# Reading a nanobody interface on a HicB-like antitoxin

The target, from a Rhodospirillales HicB-like antitoxin: MHCTYPAVIETDDEGGFSAYFPDLPGCAAAGETVEACYADAGPALALHLRGMIADGEPLPPATTLHAVTPDPDVRVAAVLLVSADVSGKRTRINVTMDSAVLAAIDAVTTNRSAFLADAAMEALKRRSSA

The starting nanobody: DVQLVESGGGLVQAGGSLRVSCAASGRTFRTFQMGWFRQAPGKEREFVAAIFVHDPVTYYADSVKGRFTISRDSAKNTVYLQMNSLKPEDTAVYYCAAISYYIYKPSENEGRYDYWGQGTQVTVSS

Computed backbone of the complex, before any changes:
């Protein structure tokens, strides 16, 4: 499933950039440059939409780009479209893990597969943010 | 990368109000969530409130709901905790904390917060 939402890239006096999505409260990205922030925004959007789908929340309609009205107190670097592919397919895999780690996972979740999938996505996001 | 400085702590009578502030500096564009934790003497540090910095969605511990309000300034580098109807059990050192990476849901887990302030003392006298 291919999804497209407008994002606002803003800057501050500290010399960096952050992005937010008007239609998706809490979804955000960051970077040292506009280009790096944009590159981070796609994976952030995908992670956010996968989380919403997993929670059974309907995806909101996208605001058209020209209808986006940034906060006038914000220093806007760009207003642009960000796309993400959110696959509904899940592939079964087998993994081997330390039994103590598995026990710790089971203590905080009733669904190992969901916990591991979320953790993998967070780890991938951290690597792309570096 | 990010430095957090709390201010505004002090002594206040039960039933009174106090506002504490947390100023973020440095590479604040990476600050996705900010929150307040508190630690009373002899107790473990506990979650108080959190806010998404860019879209100010807020979350509260049950013990402070309706009494405390977290907010942020328009420049998104200062977070406030307005504490009303204060009780002696609210006496603690209040810590500001930040998460510098994106996560889908807000976190009450202090282990997710990678930057911390030094704390500000709030004392509520009976």
């Amino acid at each position: 499933m291919h999804c497209t939402y407008p994002a606002v890239i803003e800057t501050d006096d500290e010399g960096g950039f952050s992005a937010y999505f008007p239609d998706l409260p809490g979804c955000a990205a960051a970077g040292e440059t506009v280009e790096a922030c944009y590159a981070d925004a796609g994976p952030a959007l995908a992670l956010h939409l996968r989380g919403m789908i997993a929670d059974g929340e309907p995806l909101p309609p996208a605001t058209t780009l020209h209808a986006v009205t940034p906060d006038p107190d914000v220093r806007v670097a760009a207003v642009l479209l960000v796309s993400a592919d959110v696959s509904g397919k899940r592939t079964r895999i087998n993994v081997t893990m330390d039994s103590a780690v598995l026990a710790a996972i089971d203590a905080v979740t009733t669904n190992r597969s969901a916990f591991l999938a979320d953790a993998a996505m967070e780890a991938l996001k951290r690597r792309s943010s570096a | 990368d990010v430095q957090l400085v709390e201010s505004g702590g002090g002594l206040v009578q039960a039933g009174g109000s106090l506002r504490v502030s947390c100023a973020a500096s440095g590479r604040t564009f990476r600050t996705f969530q900010m929150g307040w934790f508190r630690q009373a003497p002899g107790k473990e540090r506990e979650f108080v409130a959190a806010i998404f910095v860019h879209d100010p969605v807020t979350y509260y511990a049950d013990s402070v709901k309706g009494r405390f309000t977290i907010s942020r300034d328009s420049a998104k580098n200062t977070v406030y905790l307005q504490m009303n109807s204060l009780k002696p059990e609210d006496t603690a050192v209040y810590y500001c904390a930040a998460i510098s990476y994106y996560i889908y849901k807000p976190s009450e887990n202090e282990g997710r917060y990678d930057y911390w302030g030094q704390g500000t003392q709030v004392t509520v006298s009976s």

Numbering runs sequentially along each chain, without an antibody scheme. All structures and outcomes here are computed, and none has been checked by experiment.

The nanobody's CDR1 loop lies across a target strand, Ala28 to Gly31, beside acidic Glu32. CDR2 meets the target's Pro25–Gly26 loop, while CDR3 reaches the helices carrying His48, Asp55 and Arg126. Every change is made in the nanobody, on the best design so far, called the parent sequence.

## Variant 1

Phe29 (CDR1) rests on target Gly16, Phe17 and Ala30 to Glu32. Pro56 (CDR2) has no steady partner, and Tyr101 (CDR3) hydrogen-bonds to target Arg126. Would F29Y, P56G and Y101G be a gain or a loss for binding?

Prediction: A gain, giving a new parent sequence. Tyr29 keeps much of the packing and adds a backbone hydrogen bond with target Ser18. Neither glycine makes steady contact, so the Arg126 bond appears dispensable. No single change can be credited.

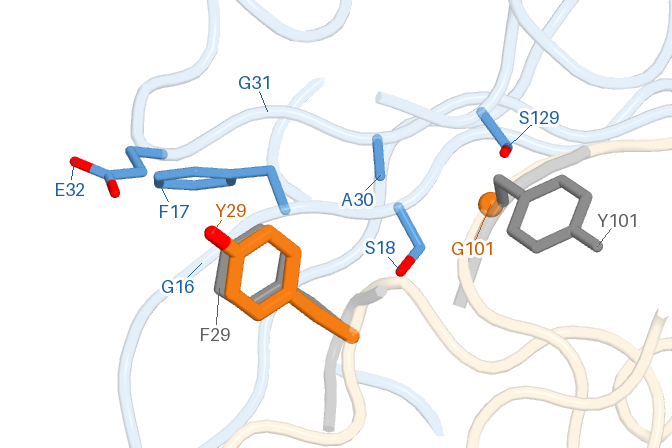
F29Y and Y101G, with old side chains gray, new ones orange, and target residues including Gly16, Ser18 and Ala30 blue. Here and below, any dashes link polar atoms that lie close in one sampled model; the text counts only contacts that most of the models share.

## Variant 2

Phe32 (CDR1) covers target Ala28 to Ala30. In CDR3, Ile103 and Arg112 only graze target Gly26 and Glu122, respectively. Which direction does binding move with F32P, I103L and R112D?

Prediction: Sharply downward, with no reliable placement on the target. Proline may both uncover the alanines and distort CDR1.

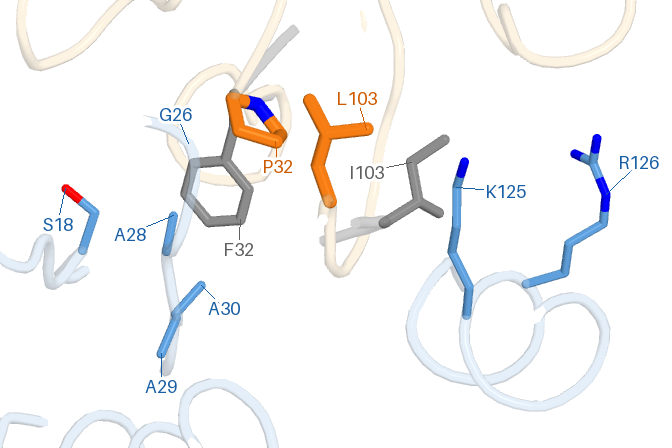
F32P and I103L near target Gly26 and Ala28 to Ala30.

## Variant 3

Phe52 (CDR2) lies against target Gly26, while Pro106 (CDR3) has no lasting contact. Does the F52Y, P106L variant retain, exceed or fall short of the parent sequence's binding?

Prediction: It exceeds it, and both changes carry forward. Tyr52 covers target Pro25 as well as Gly26, plausibly a fuller fit to this loop. Leu106 finds no partner, though it could act indirectly.

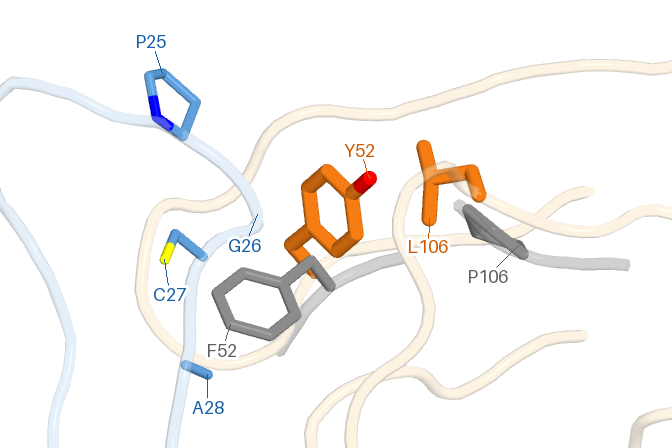
F52Y and P106L with target Pro25 to Ala28.

## Variant 4

In CDR3, Ser100 has no steady partner. Tyr102 packs against target Cys27, Leu47 and His48, hydrogen-bonding to the histidine. Keep, cut or indifferent on S100I and Y102H?

Prediction: Cut; binding worsens. His102 leaves His48 for target Asp40, Pro43 and Ala44, retaining Leu47, and Ile100 adds no contact. Tyr29 also loses its bond to target Ser18, suggesting a wider shift.

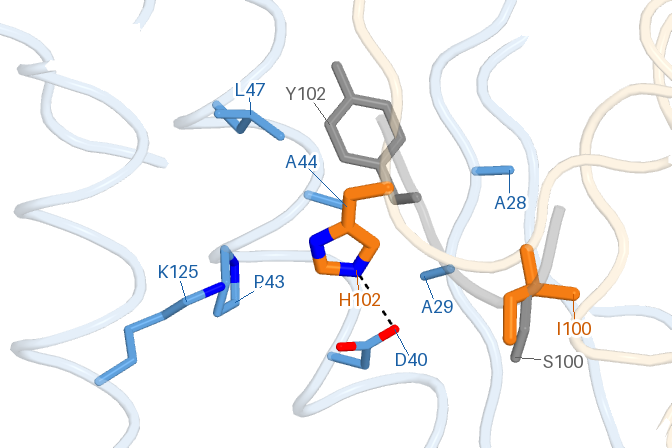
Y102H and S100I near target Asp40, Pro43, Ala44 and Leu47.

## Variant 5

In CDR1, Arg27 forms a salt bridge with target Glu32, and Arg30 contacts target Ala30 and the Ser129 backbone. Are R27G and R30K a gain or a loss?

Prediction: A loss. The salt bridge disappears and Lys30 only brushes Ala30. New hydrogen bonds to target Asp12 and Glu14 apparently cannot compensate.

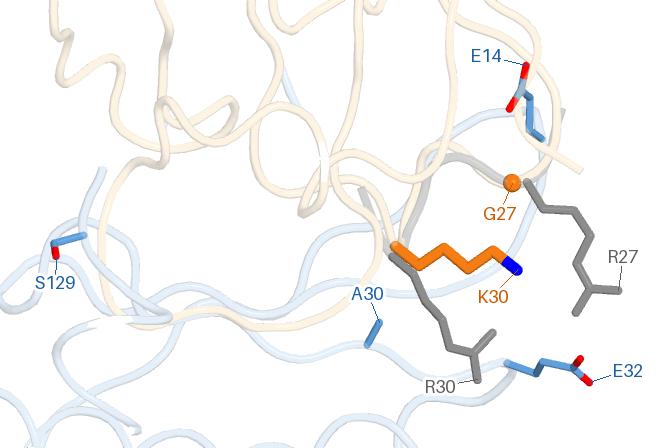
R30K and R27G with target Glu14, Ala30, Glu32 and Ser129.

## Variant 6

Arg30 reaches target Ala30 and Ser129, and Tyr52 spans target Pro25 and Gly26. Which way does binding move with R30S and Y52F?

Prediction: Downward. Short Ser30 scarcely meets either partner, and Phe52 gives up Pro25. This fits a preference for tyrosine at 52, although either change could be responsible.

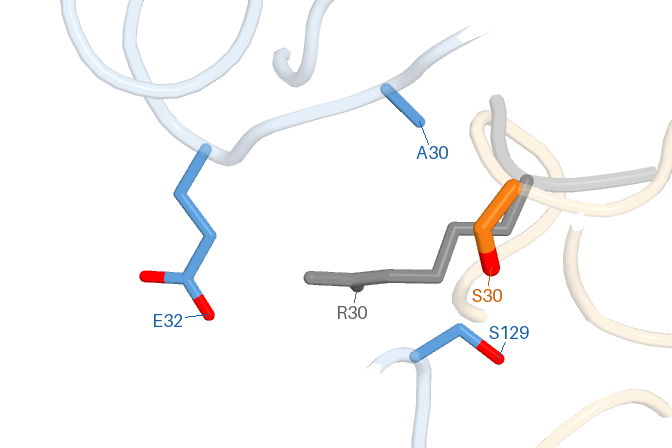
R30S with target Ala30, Glu32 and Ser129.

## Variant 7

Arg30 contacts target Ala30 and Ser129, and Tyr102 bonds to target His48. Tyr104 (CDR3) lies along that helix, hydrogen-bonding to target Asp55 and the Gly51 and Met52 backbone. Does R30M, Y102I, Y104F retain, exceed or fall short of the parent sequence's binding?

Prediction: It falls far short, and no convincing complex emerges. None of the new side chains can donate a hydrogen bond, a likely handicap against these polar partners.

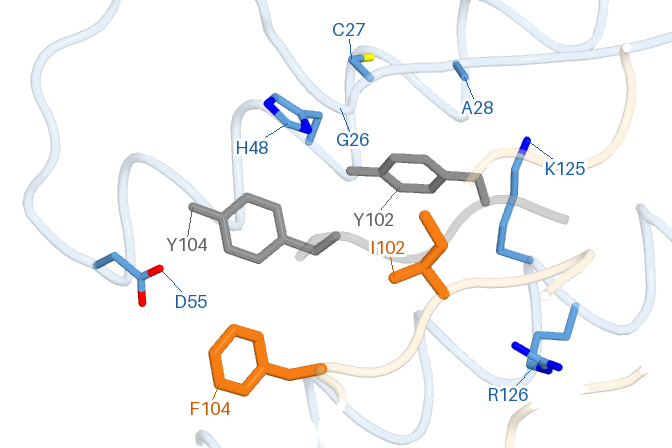
Y104F and Y102I, laid onto the parent sequence's pose, near target His48 and Asp55.

## Variant 8

Phe32 covers the target's alanine strand, and Tyr52 its Pro25–Gly26 loop. What is the call on F32I and Y52W: keep, cut or indifferent?

Prediction: Cut; binding worsens greatly. Trp52 preserves the loop contacts, but Ile32 reaches only Ala28, and Tyr102 trades its bond to target His48 for Asp40. A branched side chain probably covers this strand less well than a flat ring.

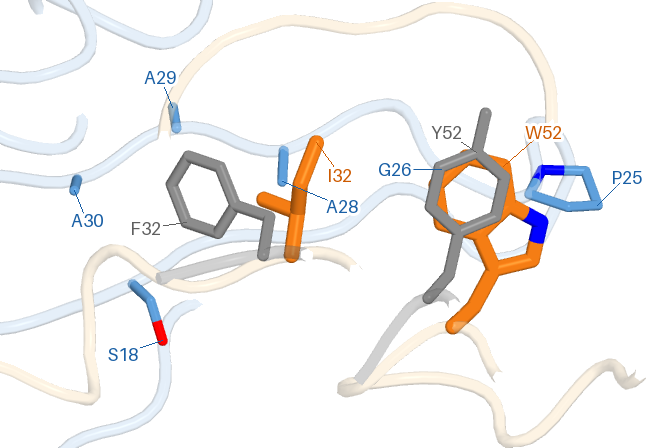
F32I and Y52W with target Pro25, Gly26 and Ala28 to Ala30.

## Variant 9

Tyr104 packs along the target helix from His48 to Asp55, with hydrogen bonds to backbone and acid. Arg112 has no steady partner. Would Y104R and R112E be a gain or a loss?

Prediction: A gain, and this becomes the parent sequence. Arg104 still lies against His48, Gly51 and Met52, keeps the Gly51 bond, and forms salt bridges with target Asp55 and Glu57. A long chain with a positive tip seems well matched here, although Glu112, without steady contacts, may contribute.

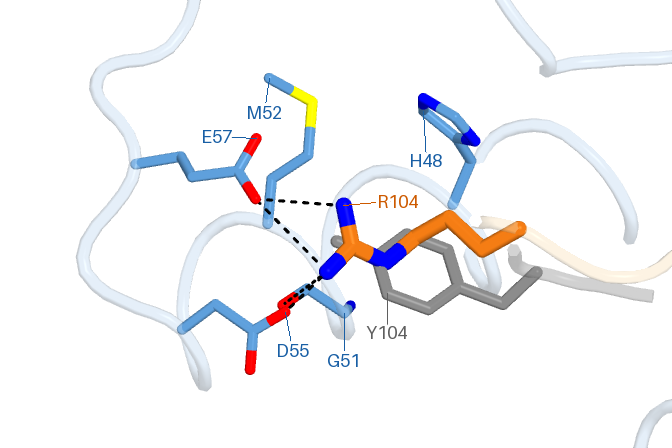
Y104R with target His48, Gly51, Met52, Asp55 and Glu57.

## Variant 10

Arg27 now holds the target's Glu14 backbone as well as Glu32, and Phe32 covers the alanine strand. Where does binding go with R27L and F32L?

Prediction: Steeply downward, with no dependable binding position. Leucine supplies neither arginine's charge nor phenylalanine's flat face, so CDR1 probably loosens at both sites.

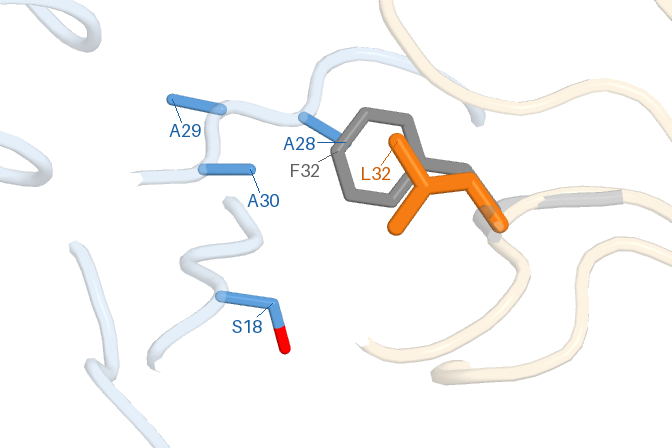
F32L with target Ser18 and Ala28 to Ala30.

## Variant 11

In CDR2, Tyr52 and Val57 both touch target Pro25, with Tyr52 also covering Gly26. Does Y52S, V57I retain, exceed or fall short of the parent sequence's binding?

Prediction: It falls far short. Ile57 keeps Pro25, but Ser52 only skims Gly26. A hydroxyl without the ring appears insufficient.

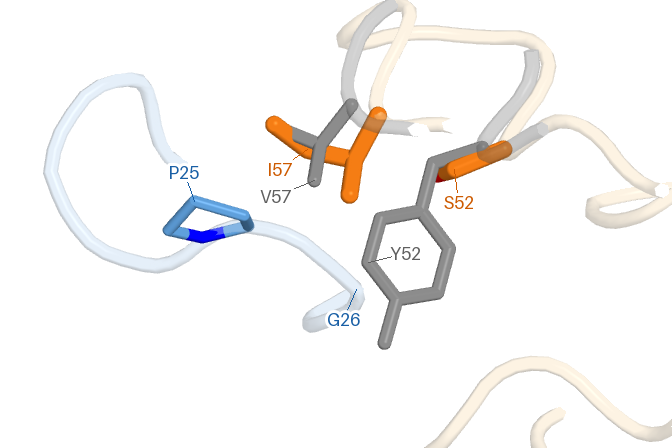
Y52S and V57I with target Pro25 and Gly26.

## Variant 12

Arg27 engages target Glu14 and Glu32. Tyr29 packs against target Gly16, Phe17, Ala30 and Gly31, bonding to Ser18 and Glu32. Keep, cut or indifferent on R27D and Y29N?

Prediction: Cut; binding drops heavily. Asp27 has no steady partner and may be repelled by the nearby acids. Asn29 keeps only the Ser18 backbone bond.

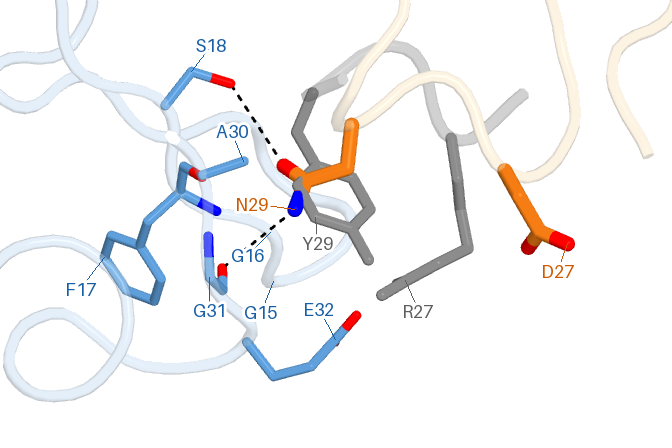
Y29N and R27D near target Gly16, Ser18, Ala30 and Glu32.

## Variant 13

Arg30 now only grazes target Ala30 and Ser129, while Phe32 spans Ala28 to Ala30. Are R30Q and F32H a gain or a loss?

Prediction: A loss. Gln30 remains marginal and His32 reaches only Ala28. The smaller, more polar ring probably suits the alanines less well.

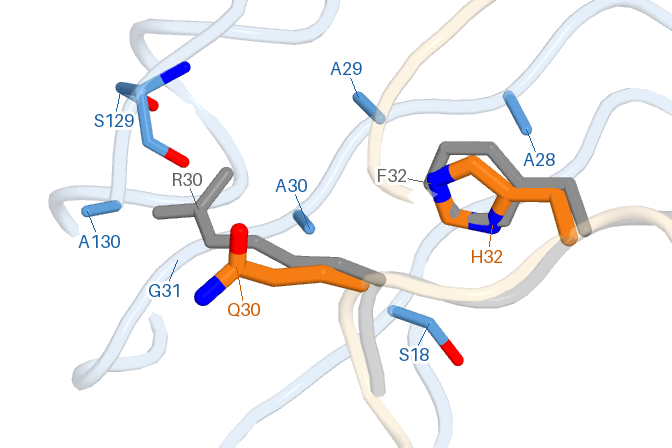
F32H and R30Q with target Ala28 to Ala30 and Ser129.

## Variant 14

Arg27 pairs with target Glu32, Arg30 brushes target Ala30, and Tyr102 contacts target Leu47 and His48. Which direction does binding take with R27Y, R30K and Y102F?

Prediction: Sharply downward. Tyr27 loses the salt bridge and Lys30 stays peripheral. Phe102 keeps its packing and adds target Lys125, but cannot make the His48 hydrogen bond. The missing polar links are the likely cost.

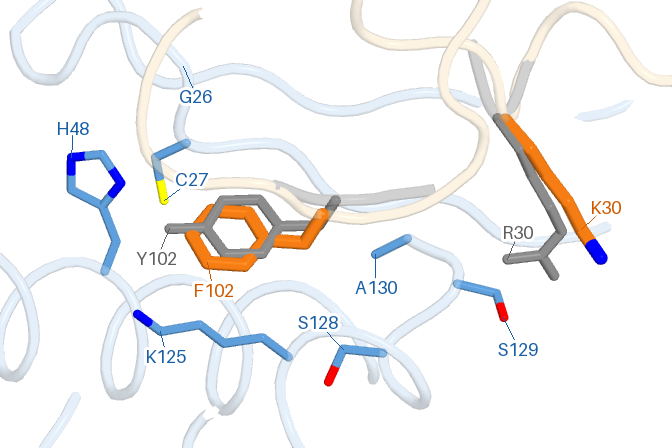
Y102F and R30K near target His48, Lys125 and Ser129.

## Variant 15

Tyr29 sits between target Gly16 and Gly31. The nanobody's Asp55 (CDR2) touches target Pro25 and bonds to the Gly26 backbone, while Ser100 has no partner. Does Y29Q, D55P, S100D retain, exceed or fall short of the parent sequence's binding?

Prediction: It falls well short. Gln29 preserves the hydrogen bonds but loses Phe17 and Gly31, Pro55 loses the Gly26 bond, and Asp100 gains nothing. Polar contacts alone may not replace the ring at 29.

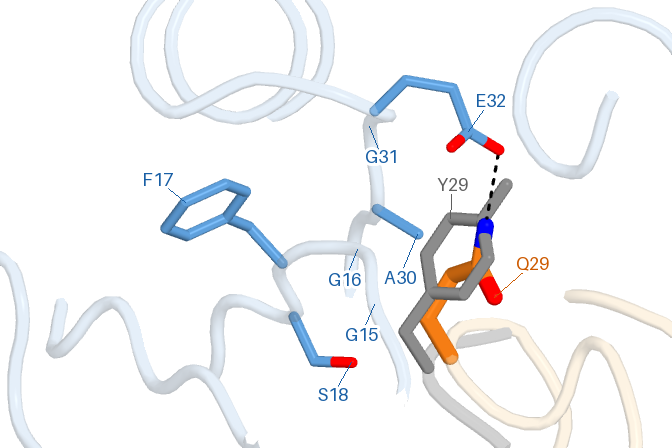
Y29Q near target Gly16, Phe17, Gly31 and Glu32.

## Variant 16

Phe32 covers the target alanines, His54 (CDR2) leans on target Tyr20, and Arg104 pairs with target Asp55 and Glu57. Keep, cut or indifferent on F32L, H54A and R104M?

Prediction: Cut; binding deteriorates badly and the placement is uncertain. Methionine offers length without charge, and the other changes remove rings, so every CDR may suffer.

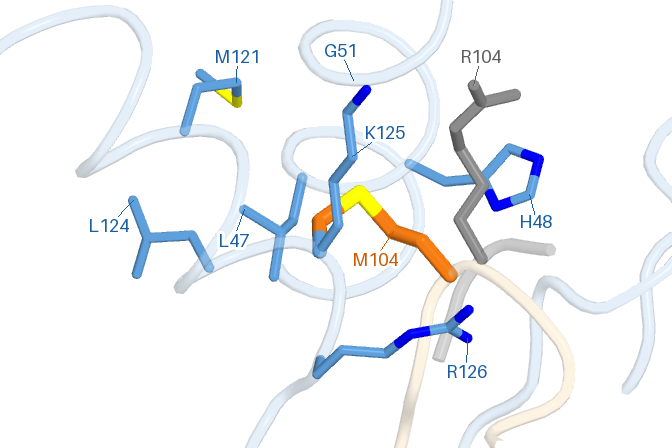
R104M near target Leu47, His48 and Gly51.

## Variant 17

In CDR1, Tyr29 and Phe32 cover the target strand, with Arg30 at its fringe. Would Y29R, R30G and F32Y be a gain or a loss?

Prediction: A large loss. Arg29 gains a salt bridge with target Glu32 but packs only against Gly16. Gly30 has no partner, and Tyr32 meets only Ala28. The new charge pair seems a poor exchange for that coverage.

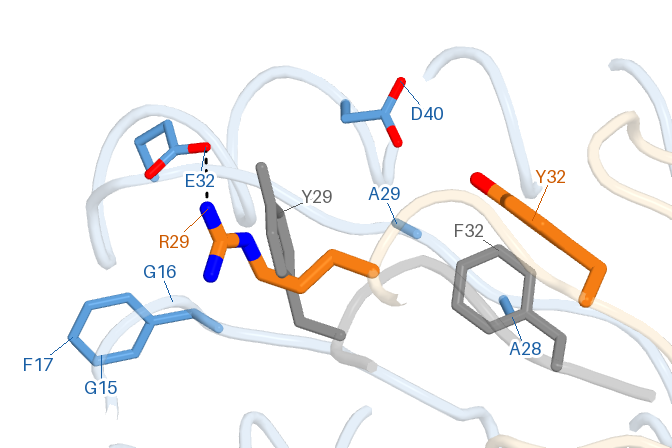
Y29R and F32Y near target Gly16, Ala28 and Glu32.

## Variant 18

Tyr29 lies over target Gly16 and Gly31, Tyr102 bonds to target His48, and Lys105 (CDR3) pairs with target Asp55. Which way does binding move with Y29T, Y102T and K105T?

Prediction: Far downward, with no credible docked arrangement. Threonine is probably too short to replace either ring, and it lacks lysine's charge.

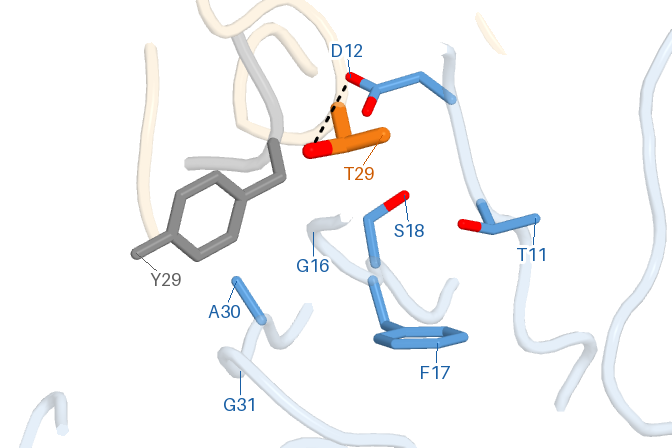
Y29T near target Gly16, Phe17, Ser18 and Ala30.

## What the predictions favor

Variant 9 is the best design, with a confidently modelled interface and predicted binding far better than the start. It carries F29Y, F52Y, P56G, Y101G, Y104R, P106L and R112E.

Its sequence: DVQLVESGGGLVQAGGSLRVSCAASGRTYRTFQMGWFRQAPGKEREFVAAIYVHDGVTYYADSVKGRFTISRDSAKNTVYLQMNSLKPEDTAVYYCAAISGYIRKLSENEGEYDYWGQGTQVTVSS

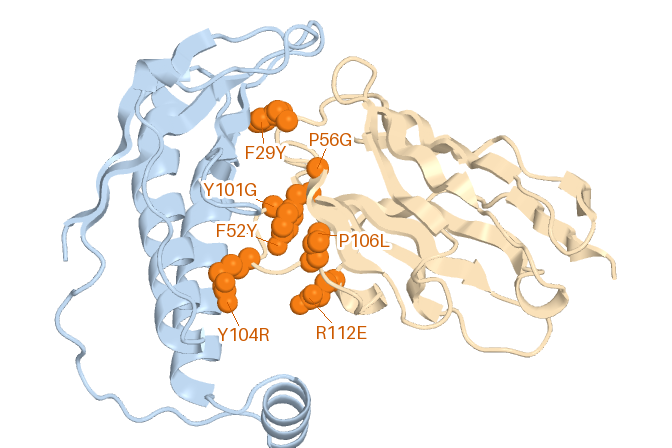
The final complex, with the target pale blue, the nanobody pale orange, and side chains that differ from the start as orange spheres.

Changes always come in groups, so individual preferences are inferences. The predictions favor aromatic rings over the target's small residues: Tyr29 on Gly16 and Gly31, Phe32 on the alanine strand, and Tyr52 on Pro25 and Gly26. Tyr102 supplies both packing and a hydrogen bond at target His48.

They also favor positive side chains facing acids: Arg27 at target Glu32, Arg104 at target Asp55 and Glu57, and Lys105 at target Asp55. Arg30 is worth retaining, since every variant replacing it fares worse, though its faint final contacts do not explain why.

The predictions disfavor shrinking these rings, removing those charges, placing an acid at 27, or exchanging Phe32 even for another aromatic residue.